# Recognizing a hydrophobic loop amid charged residues on a peroxiredoxin

This site on a peroxiredoxin from Micrococcales poses a mixed chemical problem. A phenylalanine, a threonine and a proline form an exposed ridge, flanked by arginines and aspartates. A binder has to cover the nonpolar surface while compensating any polar groups that it takes out of water.

Target sequence: MTAPDVGDLAPDFTLTAHDGSRWSLSAQTGPVIVYFYPAAFTPGCTTEACEFRDSFGPLRAAGWTVVGVSPDAPERNAEFVADQHLDFALLSDEDHAVHEAYATWGERVRNGETTVGPIRSTFAIDADGRIVLAWRAVDPVGQVARLVEALAA

The starting design, an 80-residue minibinder: QRYTAADIALLELYREWIENDPDGDPPPEDPRVRELYRLMARMSPEGRALFRRLRRALGDPELDEAVRREVERAIREARQ

Computed backbone of the complex, before any changes:
Amino acid sequence: MTAPDVGDLAPDFTLTAHDGSRWSLSAQTGPVIVYFYPAAFTPGCTTEACEFRDSFGPLRAAGWTVVGVSPDAPERNAEFVADQHLDFALLSDEDHAVHEAYATWGERVRNGETTVGPIRSTFAIDADGRIVLAWRAVDPVGQVARLVEALAA
Amino acid sequence: QRYTAADIALLELYREWIENDPDGDPPPEDPRVRELYRLMARMSPEGRALFRRLRRALGDPELDEAVRREVERAIREARQ
Repeated sequence: MTAPDVGDLAPDFTLTAHDGSRWSLSAQTGPVIVYFYPAAFTPGCTTEACEFRDSFGPLRAAGWTVVGVSPDAPERNAEFVADQHLDFALLSDEDHAVHEAYATWGERVRNGETTVGPIRSTFAIDADGRIVLAWRAVDPVGQVARLVEALAA
Repeated sequence: QRYTAADIALLELYREWIENDPDGDPPPEDPRVRELYRLMARMSPEGRALFRRLRRALGDPELDEAVRREVERAIREARQ
């Protein structure tokens, strides 16, 4: 099976959110940004979360919502939400099954060392559940501005 | 001292991370992330406040520089 990409139906999932509630993609009635981040509180993940908090306005006005997905436990994500005053849900994929379904779990090579783990990725999923944007190995800096350019016509 | 040893260790770790490995956001299981979380659990209120300011300054060159100077001063004063 190939990695989910533009034009495909997004794999459905249900995960525990930072506040203990359950969040399901198929329960959403509007378009959704789902972004995958490696670990709460790290520099890149902090930048990314803050940009979604601060710069998502144009997409929100166009009807988009956003959720973040990481291997962090719900308690860690709750601390991250409270610390950064985030206004969107962070979801816990502790067994990385959702990462694998989206093909965002894989080999990463740094300084000649290979590890296996989450790949920073962002998907835009329209109201019909189809992927209309799929960025893997994305640079967190300036990402939300690039999403606005790509999606808000 | 205004900051505890755990505060200073975390600030040193995070500064080095930002300066030397800006593309590296390893998963929670990585030793650097585990150490970050361990130090966060031991931070004083004053250390937490400075660390929060450091994180909020990410991506803002002018604010980042002012906060970085404060972090460097805190580390330097602790080493005296």

The binder's first two helices surround the ridge of target Phe41, Thr42 and Pro43. The loop between them reaches target Arg108, Arg110 and Arg120, while the third helix faces target Asp83.

All structures and effects are computed rather than measured, each outcome coming from a comparison of how predicted interfaces score. Every substitution is in the binder, and each mutant is made from, and judged against, the best design so far.

## Arginine 55 to threonine, arginine 56 to glutamine

In the binder's third helix, Arg55 lies against target Phe41 and Thr46 and pairs with Asp83. Its neighbor Arg56 hydrogen-bonds to target His85, near the like-charged Arg53. Replacing both is predicted to be severely damaging. No reliable binding mode emerges, perhaps because two polar anchors go at once.

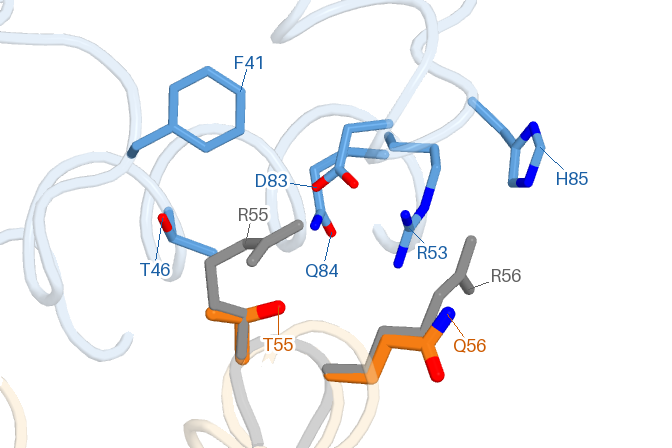
Arginine 55 to threonine and arginine 56 to glutamine, overlaid on the earlier pose, with old side chains gray, new ones orange, and target residues including Asp83 and His85 blue. Only one of the repeated predictions is pictured each time, with dashes for its possible hydrogen bonds; the description keeps to bonds found in a majority of the models.

## Tyrosine 14 to leucine, proline 27 to tyrosine, tyrosine 37 to tryptophan

Binder Tyr14 covers the ridge and hydrogen-bonds to its backbone, Pro27 touches target Pro118, and Tyr37 hydrogen-bonds to target Ala40 and Asp72. This mutant ranks lower. The binder shifts, and its Tyr27 meets target Arg110 and Thr115. Both original tyrosines' hydrogen bonds vanish, a plausible cost.

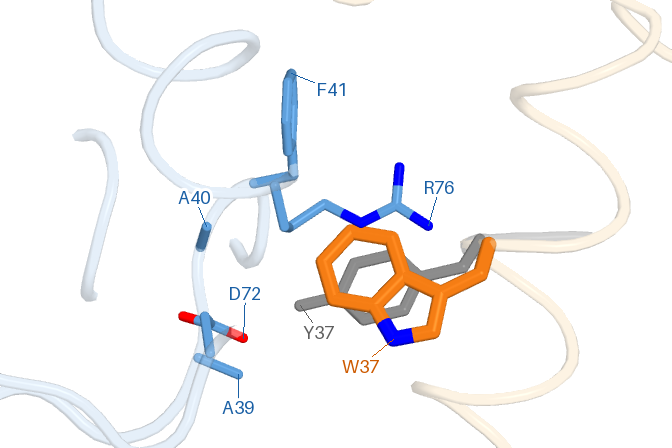
Tyrosine 37 to tryptophan, beside target Phe41, Asp72 and Arg76.

## Arginine 42 to alanine, aspartate 64 to tyrosine

These residues, in the binder's second and fourth helices, make no persistent contact with the target. The pair of substitutions is computed to be favorable and is carried forward. Neither replacement engages the target. Binder Arg56 no longer sits near target Arg53, possibly easing repulsion, but direct contacts do not explain the gain.

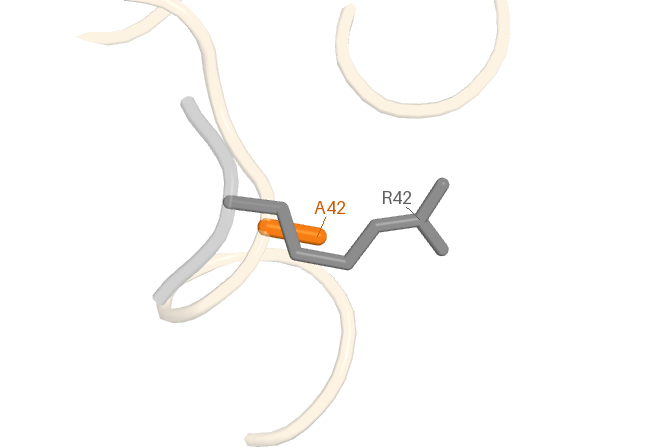
Arginine 42 to alanine, with no target residue near enough to draw.

## Tyrosine 37 to leucine, leucine 58 to isoleucine

From the second helix, binder Tyr37 bonds to target Asp72 and the Ala40 backbone, while loop residue Leu58 covers target Pro43 and Thr46. Predicted affinity falls sharply. The new Leu37 retains only target Arg76, and Ile58 only target Pro43. Lost hydrogen bonds and thinner packing probably both contribute.

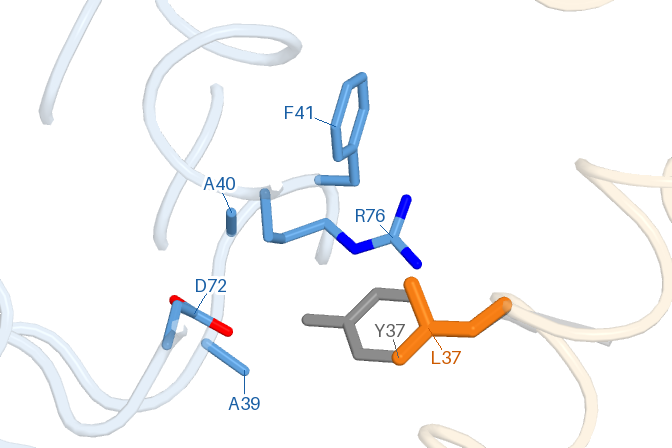
Tyrosine 37 to leucine, near target Ala40, Asp72 and Arg76.

## Proline 26 to leucine, arginine 55 to lysine

Binder Pro26 only grazes the target, whereas Arg55 touches target Phe41 and pairs with Asp83. The mutant is superior by the score, and both substitutions are kept. Lysine preserves the salt bridge. Binder Pro22 gains a backbone hydrogen bond with target Gly44, and binder Asp23 meets target Pro140, so removing a proline may let the loop settle differently.

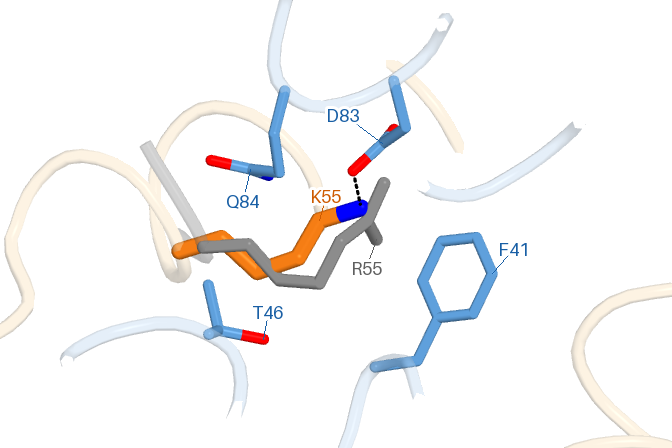
Arginine 55 to lysine, with target Phe41 and Asp83.

## Glutamate 29 to aspartate, leucine 36 to arginine, lysine 55 to isoleucine

Binder Glu29 has no regular partner, Leu36 rests on target Phe41 and Thr42, and Lys55 pairs with target Asp83. The combination is computed to be highly unfavorable, and no convincing complex forms. Placing a charge against the ridge while deleting a salt bridge could account for this.

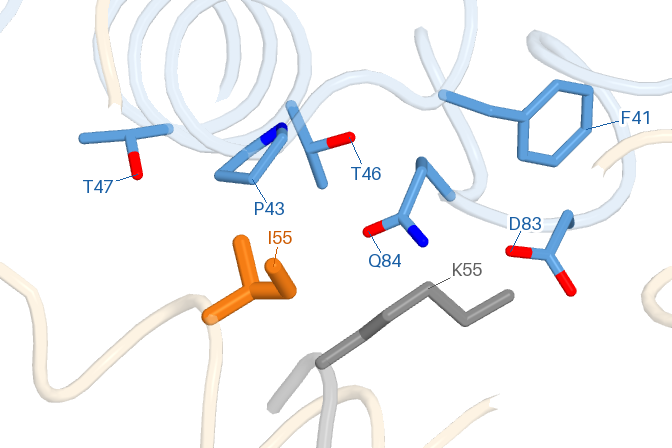
Lysine 55 to isoleucine, near target Thr46 and Asp83.

## Arginine 56 to glutamine, leucine 58 to methionine

At this stage binder Arg56 has no lasting contact, and Leu58 touches target Thr46. The substitutions are predicted to be tolerated, but are not adopted. Methionine reaches target Pro43 as well as Thr46, suggesting that a flexible nonpolar chain can stand in for leucine.

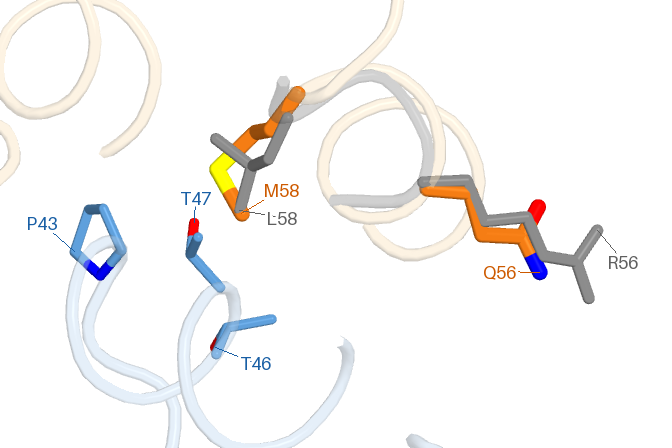
Leucine 58 to methionine and arginine 56 to glutamine, with target Pro43 and Thr46.

## Aspartate 23 to asparagine, aspartate 25 to glutamate, arginine 56 to glutamine

Binder Asp23 touches target Pro140, close to the negative Asp139. Binder Asp25 pairs with target Arg108 and Arg120, while Arg56 remains unengaged. Predicted affinity rises, and all three substitutions are carried forward.

Asparagine keeps the proline contact without the like charge. The longer Glu25 retains the salt bridge to target Arg108, reaches Ile119, and trades its Arg120 salt bridge for a hydrogen bond to that residue's backbone. Less repulsion and better reach are likely reasons, though their shares cannot be separated.

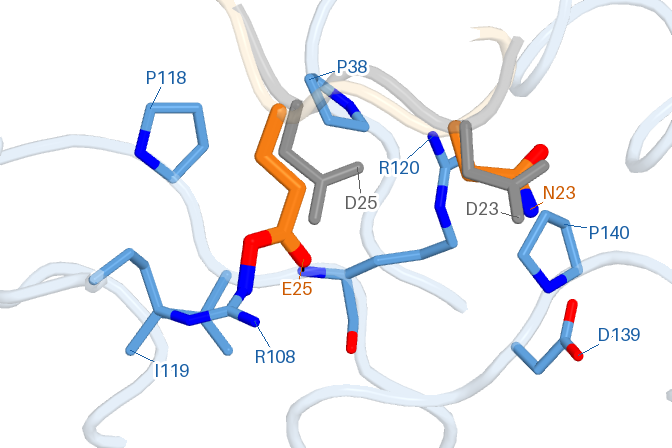
Aspartate 25 to glutamate and aspartate 23 to asparagine, among target Arg108, Arg120 and Asp139.

## Asparagine 23 to glutamate, tyrosine 37 to tryptophan

Binder Asn23 touches target Pro140, and Tyr37 engages target Ala40, Phe41, Asp72 and Arg76. The mutant is inferior by the score. Glutamate pairs with target Arg110 but returns negative charge to the vicinity of Asp139. Tryptophan loses target Asp72 and Phe41. These costs appear to outweigh the new salt bridge.

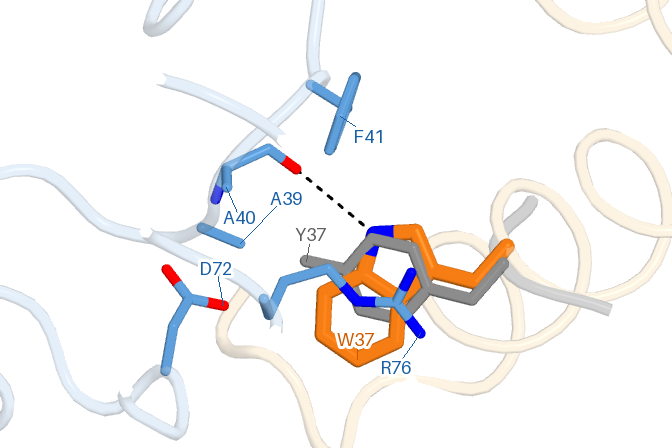
Tyrosine 37 to tryptophan, with target Ala40, Asp72 and Arg76.

## Leucine 36 to valine, tyrosine 37 to aspartate

These binder neighbors both lie against target Phe41, the tyrosine adding its hydrogen bonds. The mutant ranks far lower and cannot be placed reliably. Smaller side chains probably leave the ridge uncovered, and the aspartate may repel target Asp72.

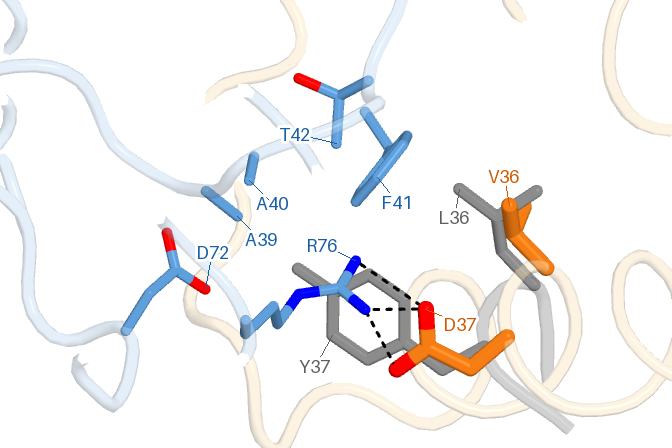
Tyrosine 37 to aspartate and leucine 36 to valine, near target Phe41, Thr42 and Asp72.

## Isoleucine 18 to leucine, lysine 55 to threonine, leucine 58 to methionine

Binder Ile18 and Leu58 both meet target Pro43, and Lys55 pairs with target Asp83. The set is computed to be unfavorable. Nonpolar contacts persist, threonine hydrogen-bonds to target Gln84, and binder Arg48 picks up target Glu79 and Asp83. These new interactions may not make up for the lysine's salt bridge.

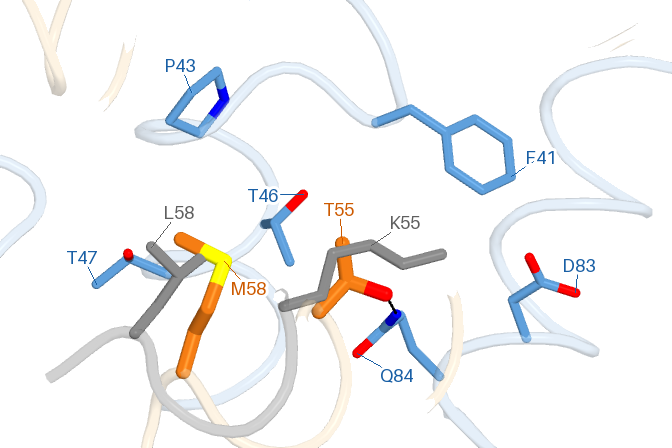
Lysine 55 to threonine and leucine 58 to methionine, with target Pro43, Asp83 and Gln84.

## Alanine 41 to aspartate, leucine 58 to methionine

Ala41, in the binder's second helix, has no stable contact, while Leu58 covers target Pro43 and Thr46. Predicted affinity is essentially unchanged, and neither substitution is kept. Methionine preserves the packing. Aspartate pairs with target Arg76 but approaches Glu79, so attraction and repulsion may cancel.

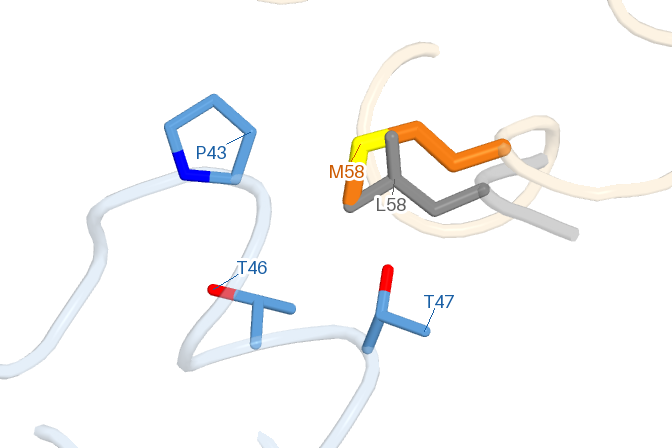
Leucine 58 to methionine, beside target Pro43, Thr46 and Thr47.

## Tyrosine 14 to leucine, asparagine 23 to methionine, leucine 36 to alanine

Binder Tyr14 and Leu36 hold the ridge from separate helices, and Asn23 touches target Pro140. These substitutions are predicted to be very damaging, leaving the binder's placement uncertain. Shrinking two ridge contacts and removing the tyrosine hydroxyl is a reasonable explanation.

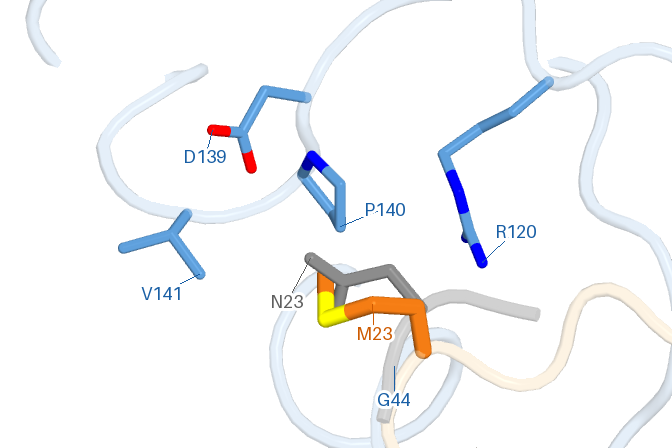
Asparagine 23 to methionine, near target Asp139 and Pro140.

## Glutamate 19 to valine, alanine 41 to aspartate, leucine 58 to methionine

Binder Glu19 and Ala41 lack regular partners, and Leu58 lies on target Pro43 and Thr46. The mutant ranks lower. Aspartate again meets target Arg76 and Glu79, while methionine keeps only Pro43. Those two substitutions were tolerated together, which implicates the valine. It makes no steady contact, but its β-branched side chain may weaken the first helix.

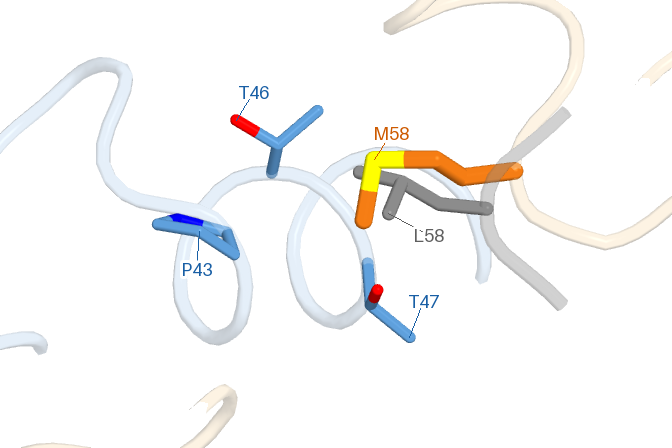
Leucine 58 to methionine, with target Pro43 and Thr46.

## Proline 22 to isoleucine, asparagine 23 to glutamate

Binder Pro22 shares a backbone hydrogen bond with target Gly44, and Asn23 rests on target Pro140. Predicted affinity falls. Isoleucine merely brushes target Asn111, the new glutamate finds no partner, and binder Glu25 loses target Ile119 and the Arg120 backbone. The loop seems to have lost a complementary shape.

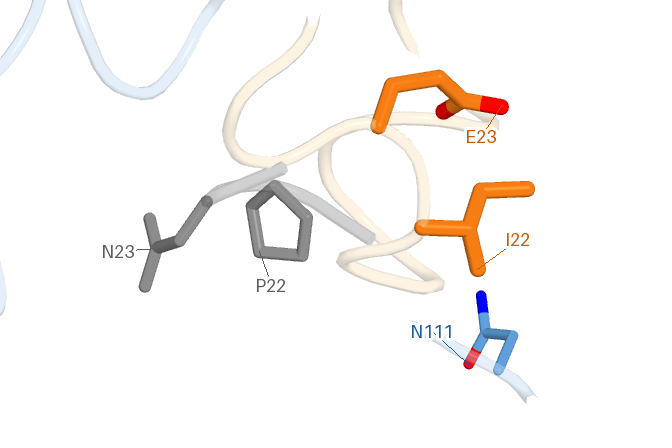
Asparagine 23 to glutamate and proline 22 to isoleucine near target Asn111, with the old binder overlaid on the new pose.

## Isoleucine 18 to methionine, arginine 52 to asparagine

Binder Ile18 contacts target Pro43, while Arg52 now only skims target Asp83. The mutant is about level by the score and is not retained. Methionine keeps the proline contact. Binder Tyr14 loses target Phe41 and Thr42, perhaps offset by new hydrogen bonds from the binder's Asn23 backbone to target Arg110 and Arg120.

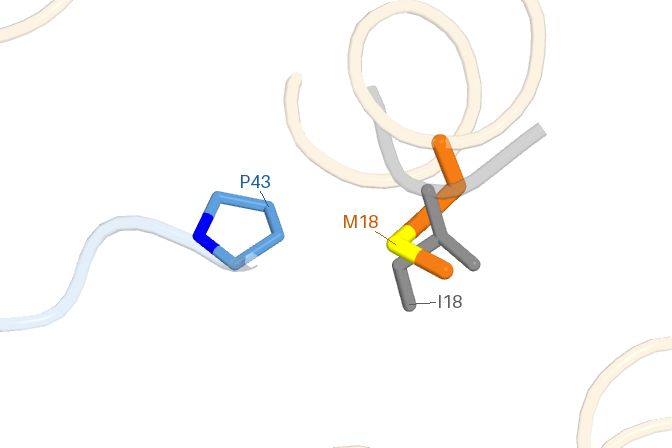
Isoleucine 18 to methionine, beside target Pro43.

## Aspartate 21 to threonine, methionine 40 to isoleucine

Binder Asp21 forms a salt bridge with target Arg110, and Met40 lies against target Phe41. The pair of substitutions is computed to be strongly unfavorable. Isoleucine still touches the phenylalanine, but threonine has no partner. The loop rearranges, pairing with target Arg120 but losing its bonds to Gly44 and Arg108, which suggests that the aspartate helps position it.

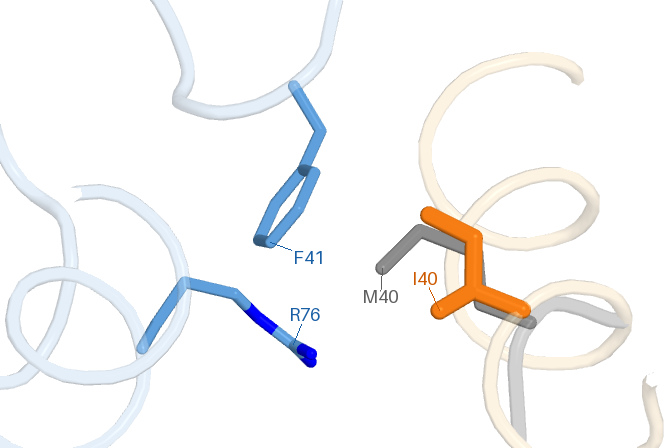
Methionine 40 to isoleucine, with target Phe41 and Arg76.

## Leucine 26 to tyrosine, glutamate 29 to methionine, leucine 58 to lysine

Binder Leu26 lightly touches target Pro38 and Ala39, Glu29 is unengaged, and Leu58 covers target Pro43 and Thr46. The mutant is far inferior by the score, with no dependable binding geometry. A bulky ring in the loop or a charge against the target's proline could be responsible.

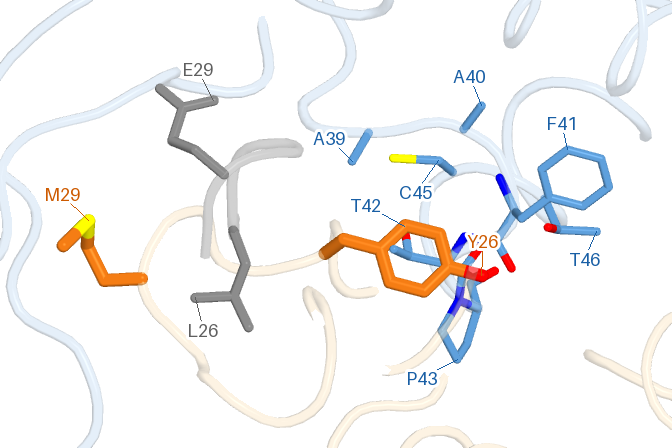
Leucine 26 to tyrosine and glutamate 29 to methionine, overlaid on the earlier pose, with target Ala39, Phe41 and Thr42.

## The resulting design and what the site favors

The best design overall ranks far higher than the start, and its interface is predicted with confidence. It carries Asn23, Glu25, Leu26, Ala42, Lys55, Gln56 and Tyr64.

Final sequence: QRYTAADIALLELYREWIENDPNGELPPEDPRVRELYRLMAAMSPEGRALFRRLKQALGDPELYEAVRREVERAIREARQ

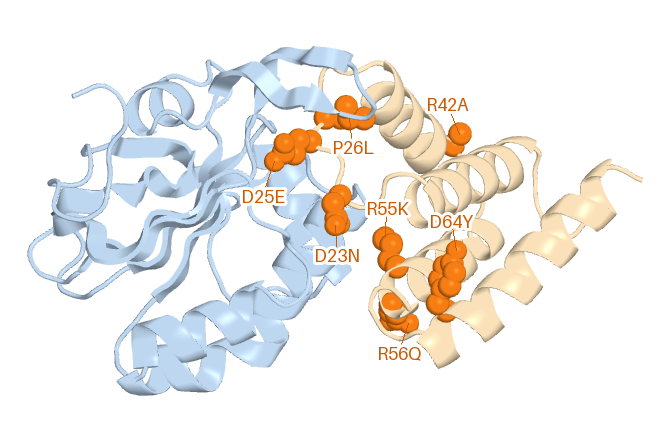
The final complex, with the target pale blue, the binder pale orange, and side chains that differ from the start as orange spheres.

The predictions favor a nonpolar collar around target Phe41, Thr42 and Pro43, built from binder Tyr14, Trp17, Ile18, Leu36, Met40 and Leu58. Methionine is tolerated at positions 18 and 58. Position 37 appears to want tyrosine, which combines ring packing with hydrogen bonds to target Ala40 and Asp72. Every mutant replacing it ranks lower, although each carries other substitutions too.

Around the collar, the predictions favor matched charges: binder Asp21 against target Arg110, Glu25 against target Arg108, and Lys55 against target Asp83. The binder's loop fares best with Pro22 beside target Gly44 and a neutral Asn23 near target Asp139. They argue against shrinking or charging the collar, removing these salt bridges, or expecting a gain from a new ion pair that also brings like charges together.